A leucine on a loop just beyond a helix is the landmark of this site on the DUF2922 domain-containing protein from Staphylococcus. The loop and helix lie beside a strand whose backbone is available for pairing, and the binder is a nanobody. All structures and effects described here come from computation, not from measurement.

Target sequence: MSKTLELIFLNAANKPVKLQIPDLTQDVSEESARNAMNTLLETNALNPTAGKPVAVKSAQIIEKETHIIF

Starting nanobody: QVQLQESGGGLVQAGGSLRLSCAASGRTSTIAATGWFRQAPGKEREFVAAISRRGDYTKYVDSVKGRFTISRDNSKNTVYLEMNSLKPEDTAVYYCGAFGLEPISDTTLYLRHYWGQGTQVTVSS

Predicted starting complex, target first:
């Protein structure tokens, strides 16, 4: 199983923009996720083509499991 | 795509100093931050220090504040860790790590990690 932390922001057009952080090995608290997201906004670290983030929206963990049929 | 090469490790007595270097090559324009991590025998790799691509943001683990300084020379694509007042508990393999932000769509960035091979630092009492 692999876990990806997905941090979801809104840009100035109120559209979602995301940062995916793969290979998550420990639990993420709401406090730590919010702090990381606020730091990313403060430092202007993210420049997706759709427009840089201006607000925090949500954070989620994505788990993927693959079952080979053939 | 990005290769990192550490150098500058060695054996020093407690109270001594070392300067580590991390030279980056390849597609270095995708790097957003570069840092140093260390792993002592039987322990997990721990964060030591990081510096942003522009050099305007630095962060240190509390145990090295005031003793270690991270810096960069963008003309050489190289990040340095100046280690002063070394203690035996600083003994570890020191790894350079870089964090890139890769667009996977117009709306989504993907964080990639790049690691060097490590350089041994041994602090004797």

Numbering is sequential along each chain, with no antibody scheme applied. At the start, CDR3 of the binder runs along the target strand: Thr107, Leu109 and Leu111 form backbone hydrogen bonds with the target's Lys18 and Gln20. Binder residues Leu101 and Leu109 rest against the landmark, Leu46, and the backbone of binder Asp106 bonds to Thr49 and Ala50 in the same target loop. Each trial makes substitutions in the parent sequence, meaning the best design so far, and is compared with it.

According to the structural model, Leu109Tyr with Tyr110Phe decreases binding. Tyr109 keeps the strand hydrogen bonds and the contact with target Pro48 but loses Leu46, while Phe110 adds target Gln20 to its contact with Pro22. Binder Asp106 also lets go of target Thr49, and binder Thr107 of target Val17. The larger ring at 109 may fit poorly against the loop, though the two substitutions cannot be separated.

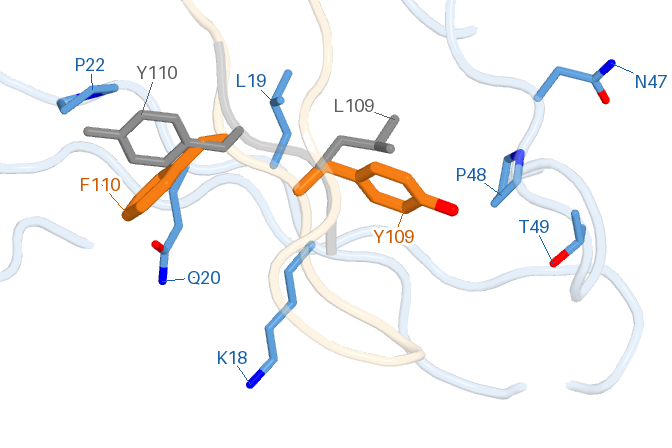
Leu109Tyr and Tyr110Phe near target Lys18, Gln20, Pro22 and Pro48, with old side chains in gray, new ones in orange and target residues in blue. Each close-up shows one of several predicted models, with close polar atoms joined by dashes; the discussion ignores those that don't recur across predictions.

Ala33Phe counts as a predicted win for binding and enters the parent sequence. The alanine in CDR1 has no steady contact, whereas the phenyl ring reaches Thr43 on the target helix and Ala45 just after it. Binder Leu101 now meets Ala45 too, although Thr107 loses target Val17. The ring probably covers nonpolar surface that a methyl group cannot reach.

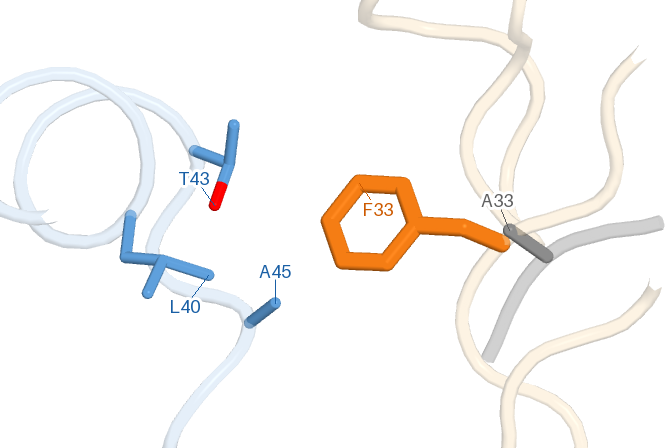
Ala33Phe with target Leu40, Thr43 and Ala45.

The Leu101Gly variant's predicted binding parallels that of the parent sequence, which is retained. Leucine lies against target Ala45 and Leu46, while glycine only grazes target Leu19. Binder Ala32 picks up Ala45, which may offset part of the loss.

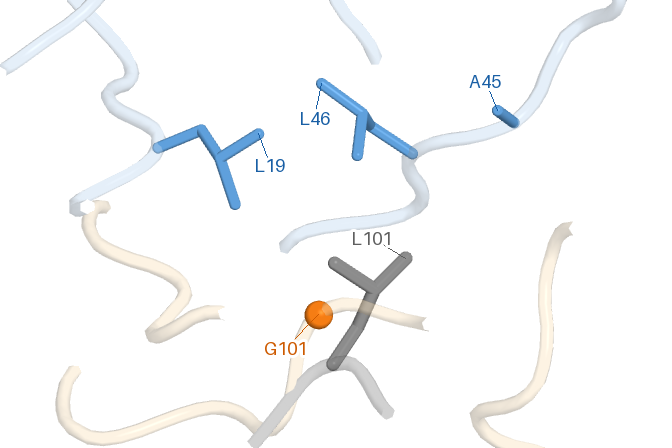
Leu101Gly with target Leu19, Ala45 and Leu46.

With Leu101Ala, the binder is expected to bind much as before, so leucine stays. Alanine just brushes target Leu19 and Leu46, and binder Phe33 loses target Ala45. In exchange, binder Ser52 meets target Thr43 and binder Arg53 bonds to the backbone of target Asn44. Leucine's bulk at 101 appears dispensable, perhaps because other residues can adjust.

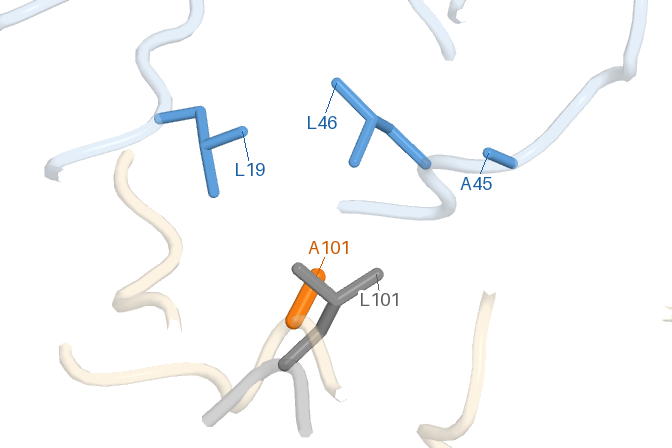
Leu101Ala with target Leu19, Ala45 and Leu46.

The bottom line on Phe33Trp with Leu111Ile is much poorer predicted binding, and neither is kept. Tryptophan holds no steady contact where phenylalanine covered target Thr43 and Ala45, and binder Leu101 loses Ala45 as well. Ile111 preserves the contacts with target Gln20 and Ile21 and adds Leu19. The losses suggest that the indole is too large for this spot, but Ile111 may share the blame.

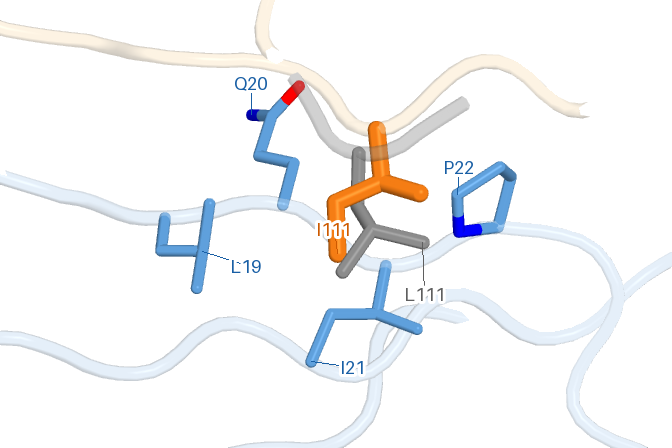
Leu111Ile with target Leu19, Gln20, Ile21 and Pro22.

In the model, Thr108Tyr sharply decreases binding and is dropped. Like threonine, tyrosine lies across target Lys18 and Gln20, and it even adds a hydrogen bond to Lys18. However, binder Asp106 loses its backbone bond and packing with target Thr49. The bulky ring may shift CDR3 at a cost that new contacts, including binder Leu101 with target Leu19, do not repay.

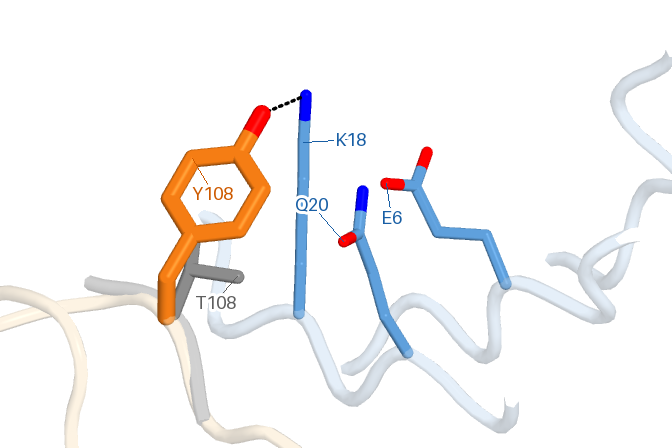
Thr108Tyr with target Glu6, Lys18 and Gln20.

Asp106Lys with Thr108Ile comes out as a predicted loss, leaving the parent sequence unchanged. Lys106 keeps the backbone bonds to target Thr49 and Ala50, and Ile108 covers target Lys18 and Gln20 as threonine does. The contacts do not explain the decline. Reversing a charge in the neighborhood of target Lys18 is one possible cause.

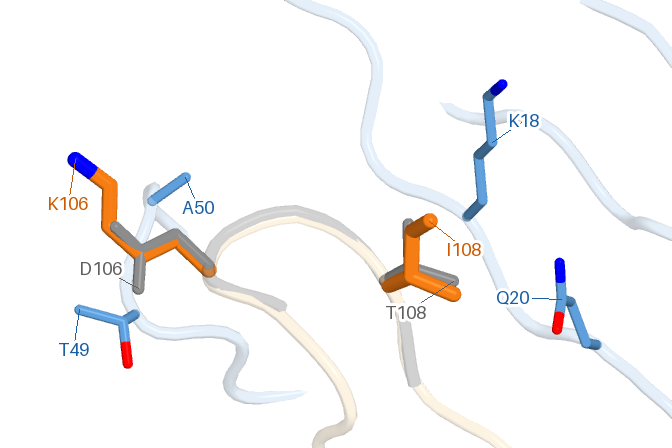
Asp106Lys and Thr108Ile with target Lys18, Gln20, Thr49 and Ala50.

The Ile104Asn variant is predicted to underperform the parent sequence and is set aside. Isoleucine makes only a glancing contact with target Gln20, whereas asparagine forms a hydrogen bond to it. That bond may do little more than replace one to water, and isoleucine may help shape CDR3, but the contacts alone give no reason for the drop.

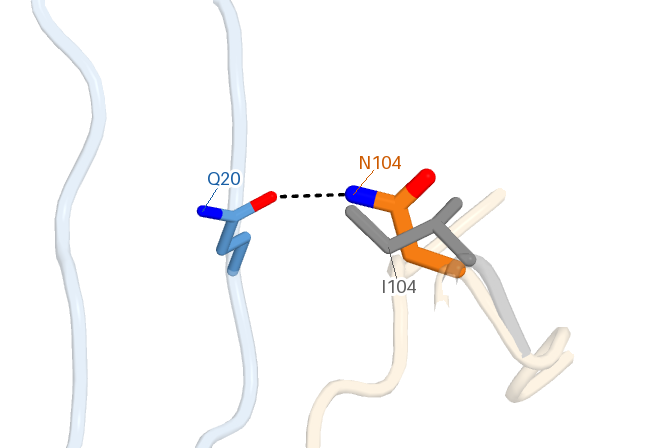
Ile104Asn with target Gln20.

With Leu109Ile, the modelled binder holds the target about as before, and the substitution is not adopted. Isoleucine retains the strand bonds and the packing on target Leu46 and Pro48, and adds Leu19. Hydrogen bonds also appear from binder Lys59 to target Thr39 and from binder His113 to the backbone of target Pro22, without a net benefit. An aliphatic side chain of this size seems to suit 109 with either branching pattern.

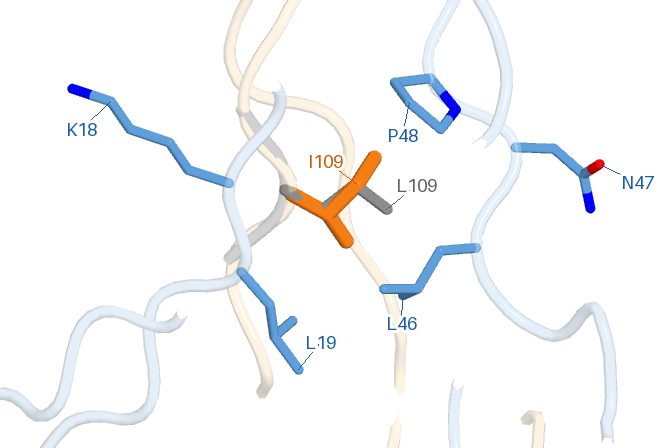
Leu109Ile with target Lys18, Leu19, Leu46 and Pro48.

For Tyr110Lys, the upshot is essentially unaffected predicted binding, so tyrosine remains. Both side chains lie against target Pro22. Lysine's methylene groups can presumably stand in for the ring, which suggests that this contact does not need an aromatic residue.

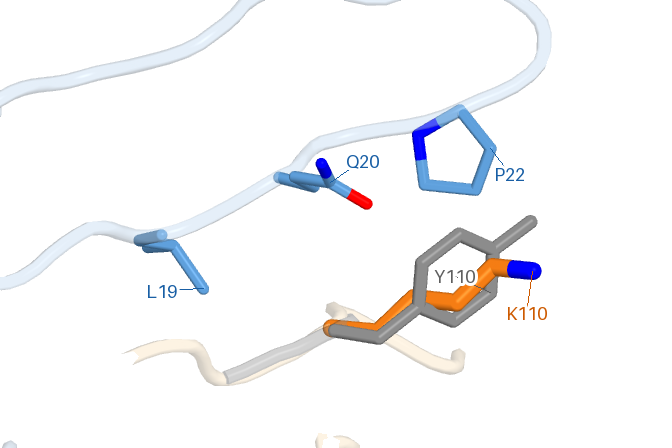
Tyr110Lys with target Leu19, Gln20 and Pro22.

According to the model, Leu101Ile with Tyr110Ile increases binding, and both join the parent sequence. Ile101 keeps target Ala45 and Leu46, Ile110 touches target Gln20 as well as Pro22, and binder Phe33 extends to Leu40 on the target helix. Isoleucine favors an extended backbone and may help CDR3 settle along the strand. Neither substitution is tested alone, so the credit belongs to the pair.

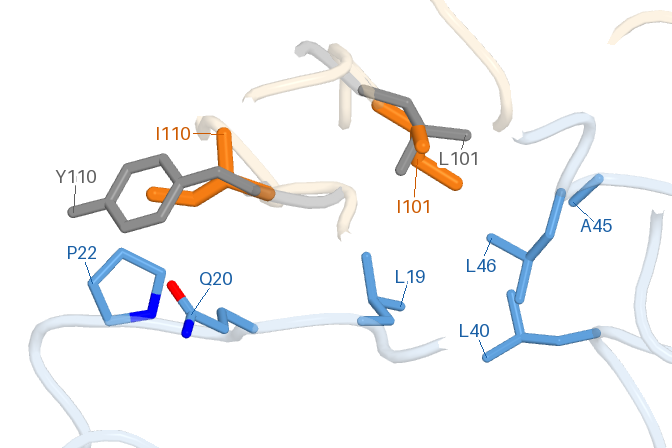
Leu101Ile and Tyr110Ile with target Gln20, Pro22, Leu40, Ala45 and Leu46.

Thr107Ser with Leu111Lys rates as a heavy loss in predicted binding and is discarded. Ser107 and Lys111 keep their backbone bonds to target Lys18 and Gln20, and Lys111 still meets target Ile21, but binder Phe33 loses target Leu40 and Ala45. A charge beside nonpolar Ile21 is plausibly costly, as is the loss of a strand-favoring threonine. Their shares are unknown.

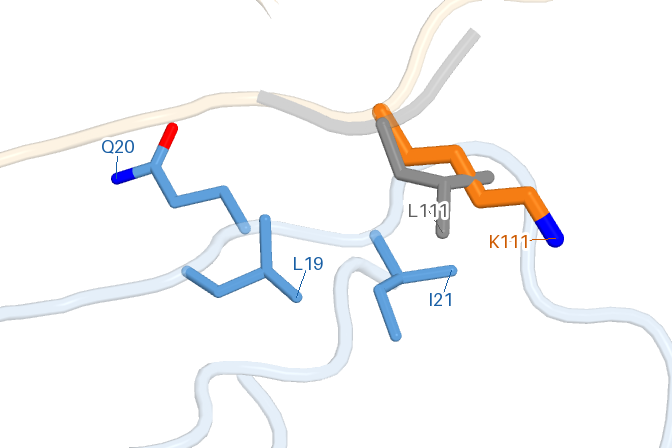
Leu111Lys with target Leu19, Gln20 and Ile21.

The His113Val variant outperforms the parent sequence in predicted binding and takes its place. Neither histidine nor valine has a steady contact with the target here, so the contacts offer no explanation. An indirect effect on the shape of CDR3 is possible.

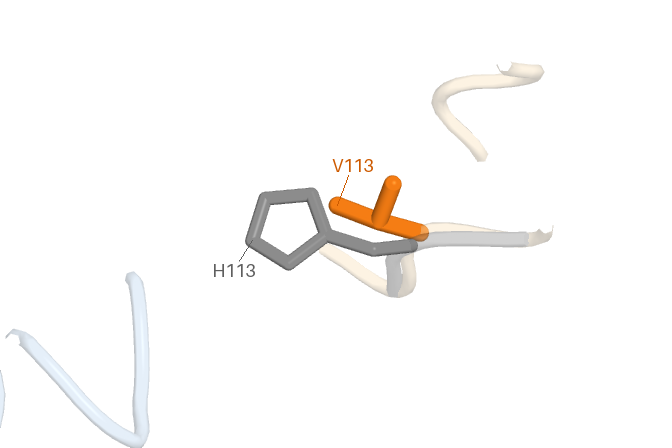
His113Val, with no target residue close enough to be drawn.

With Leu109Lys, the binder is expected to bind far less avidly, and leucine is retained. Lysine keeps the strand bonds and target Pro48 and gains a hydrogen bond to the backbone of target Asn47, but it gives up Leu46. Binder Asp106 also loses its whole hold on target Thr49 and Ala50. A charged group in this nonpolar spot probably disturbs the fit against the loop.

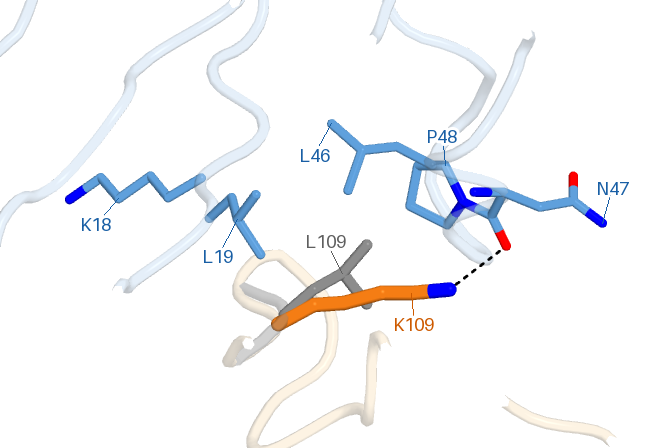
Leu109Lys with target Lys18, Leu19, Leu46, Asn47 and Pro48.

The bottom line on Glu102Asp is little change in predicted binding, so it is not carried forward. Neither acid makes steady contact with the target, and shortening the side chain while keeping its charge appears to matter little.

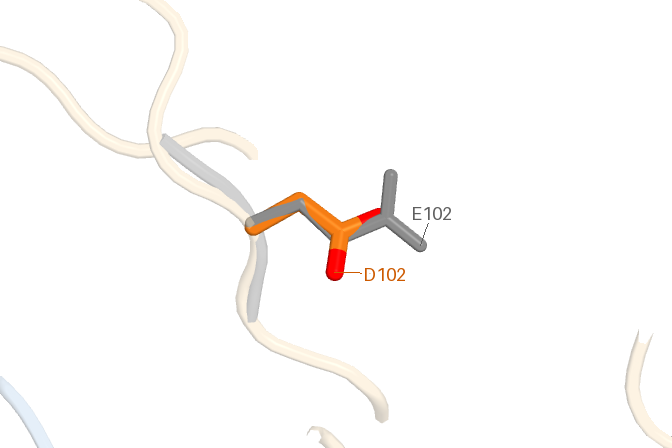
Glu102Asp, which has no target residue near enough to draw.

In the model, Thr108Ile on its own leaves binding about the same, and threonine stays. Both residues span target Lys18 and Gln20, and binder Asp106 gains packing on target Ala50. A compact β-branched side chain seems sufficient, with or without a hydroxyl. This points toward Asp106Lys as the cause of the earlier paired decline, although the parent sequence has changed since then.

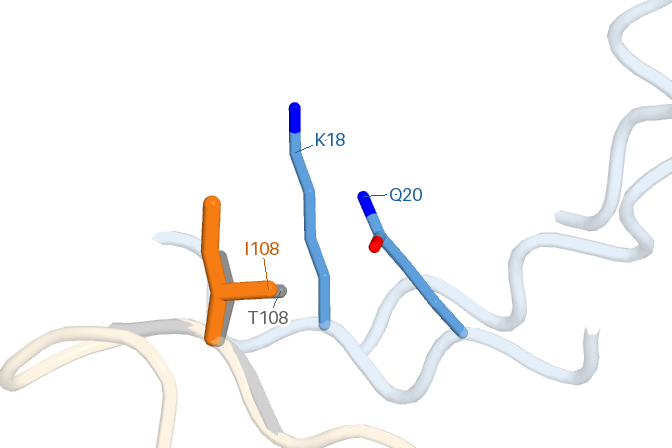
Thr108Ile with target Lys18 and Gln20.

Asp106Thr counts as neutral for predicted binding and is not kept. Threonine reproduces the backbone bonds to target Thr49 and Ala50 and the packing on Thr49. The negative charge therefore looks unnecessary, as expected for a residue that bonds through its main chain.

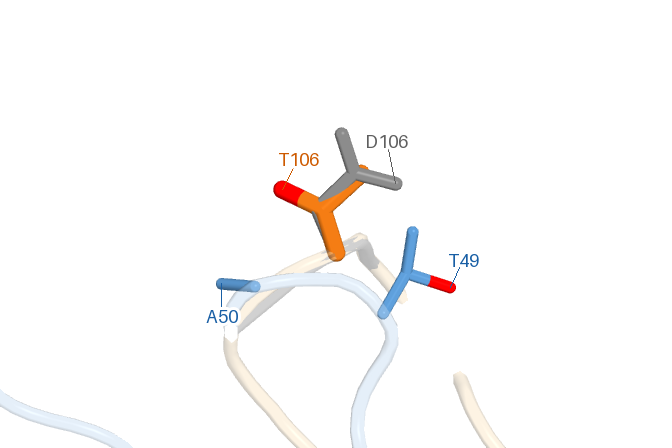
Asp106Thr with target Thr49 and Ala50.

The Lys59Asn and Leu109Tyr variant is predicted to bind less well than the parent sequence, which stands. Position 59 in CDR2 has no steady contact before or after. Tyr109 keeps target Leu46 and Pro48 and adds Val17 and Leu19, yet binder Asp106 detaches from target Thr49 and Ala50. Asp106 loses Thr49 in every variant with tyrosine or lysine at 109, which suggests that longer side chains push the loop away, though a contribution from Asn59 cannot be excluded.

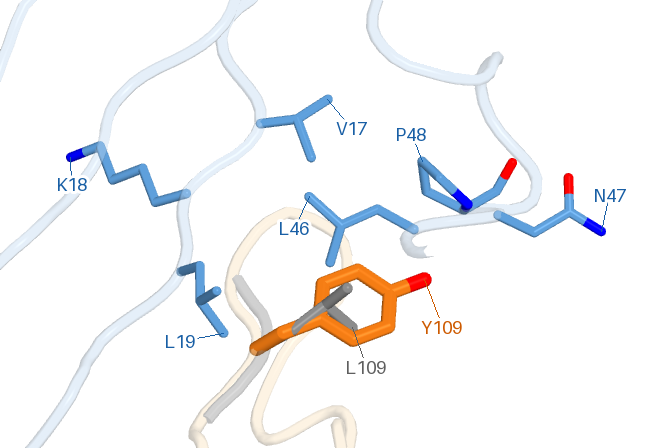
Leu109Tyr with target Val17, Leu19, Leu46 and Pro48.

With Tyr57Glu and Leu109Ile, the binder is expected to bind much more weakly, and both are dropped. Tyr57 in CDR2 lies on Thr39 and Thr43 of the target helix, and glutamate trades that packing for a hydrogen bond to target Asn44. Binder Phe33 loses Thr43, while binder Ile101 and Ile110 lose target Leu46 and Gln20, respectively. Ile109 keeps leucine's contacts, adds target Leu19 and is neutral alone in an earlier parent sequence, so removing the ring at 57 is the likelier cause.

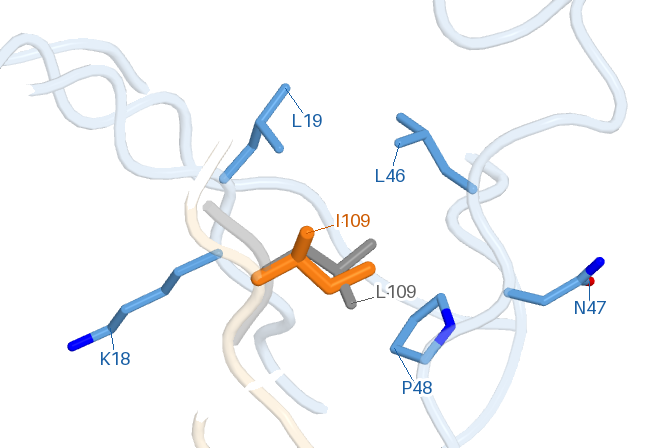
Leu109Ile with target Lys18, Leu19, Leu46 and Pro48.

The best design carries Ala33Phe, Leu101Ile, Tyr110Ile and His113Val. Its predicted binding is far better than that of the starting nanobody, and its interface is modelled with confidence.

Final sequence: QVQLQESGGGLVQAGGSLRLSCAASGRTSTIAFTGWFRQAPGKEREFVAAISRRGDYTKYVDSVKGRFTISRDNSKNTVYLEMNSLKPEDTAVYYCGAFGIEPISDTTLILRVYWGQGTQVTVSS

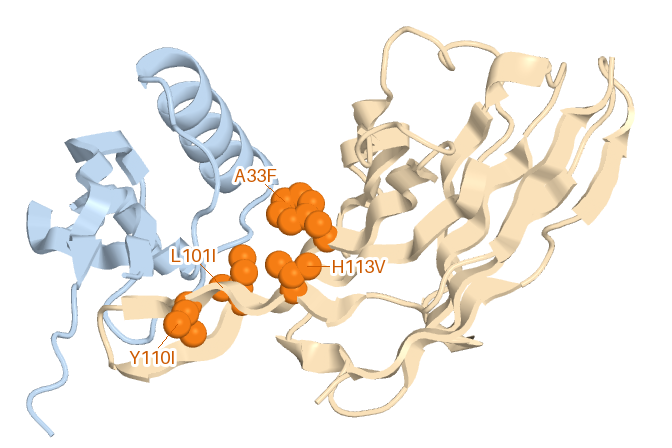
The final complex, with the target in pale blue, the binder in pale orange and side chains that differ from the start as orange spheres.

The predictions favor a binder whose CDR3 pairs with target Lys18 and Gln20 through the backbone at 107, 109 and 111, while the backbone at 106 holds target Thr49 and Ala50. They favor leucine or isoleucine at binder 109 against target Leu46 and Pro48, threonine or isoleucine at 108, and aspartate or threonine at 106. Leucine at 111, beside target Ile21, and isoleucine at 104 are best retained. Binder positions 101 and 110 are tolerant but do best as a pair of isoleucines, and valine at 113 helps without steady contact. Over the target's Thr39, Thr43 and Ala45, the preferred cover is aromatic, with phenylalanine at binder 33 and tyrosine at 57.

The predictions argue against tyrosine at binder 108 and lysine at 109. Less certainly, because these come with other substitutions, they disfavor tyrosine at 109, tryptophan at 33, glutamate at 57 and lysine at 106 or 111. An added side-chain hydrogen bond is a poor trade in these models when it costs nonpolar packing or the backbone hold on the target loop.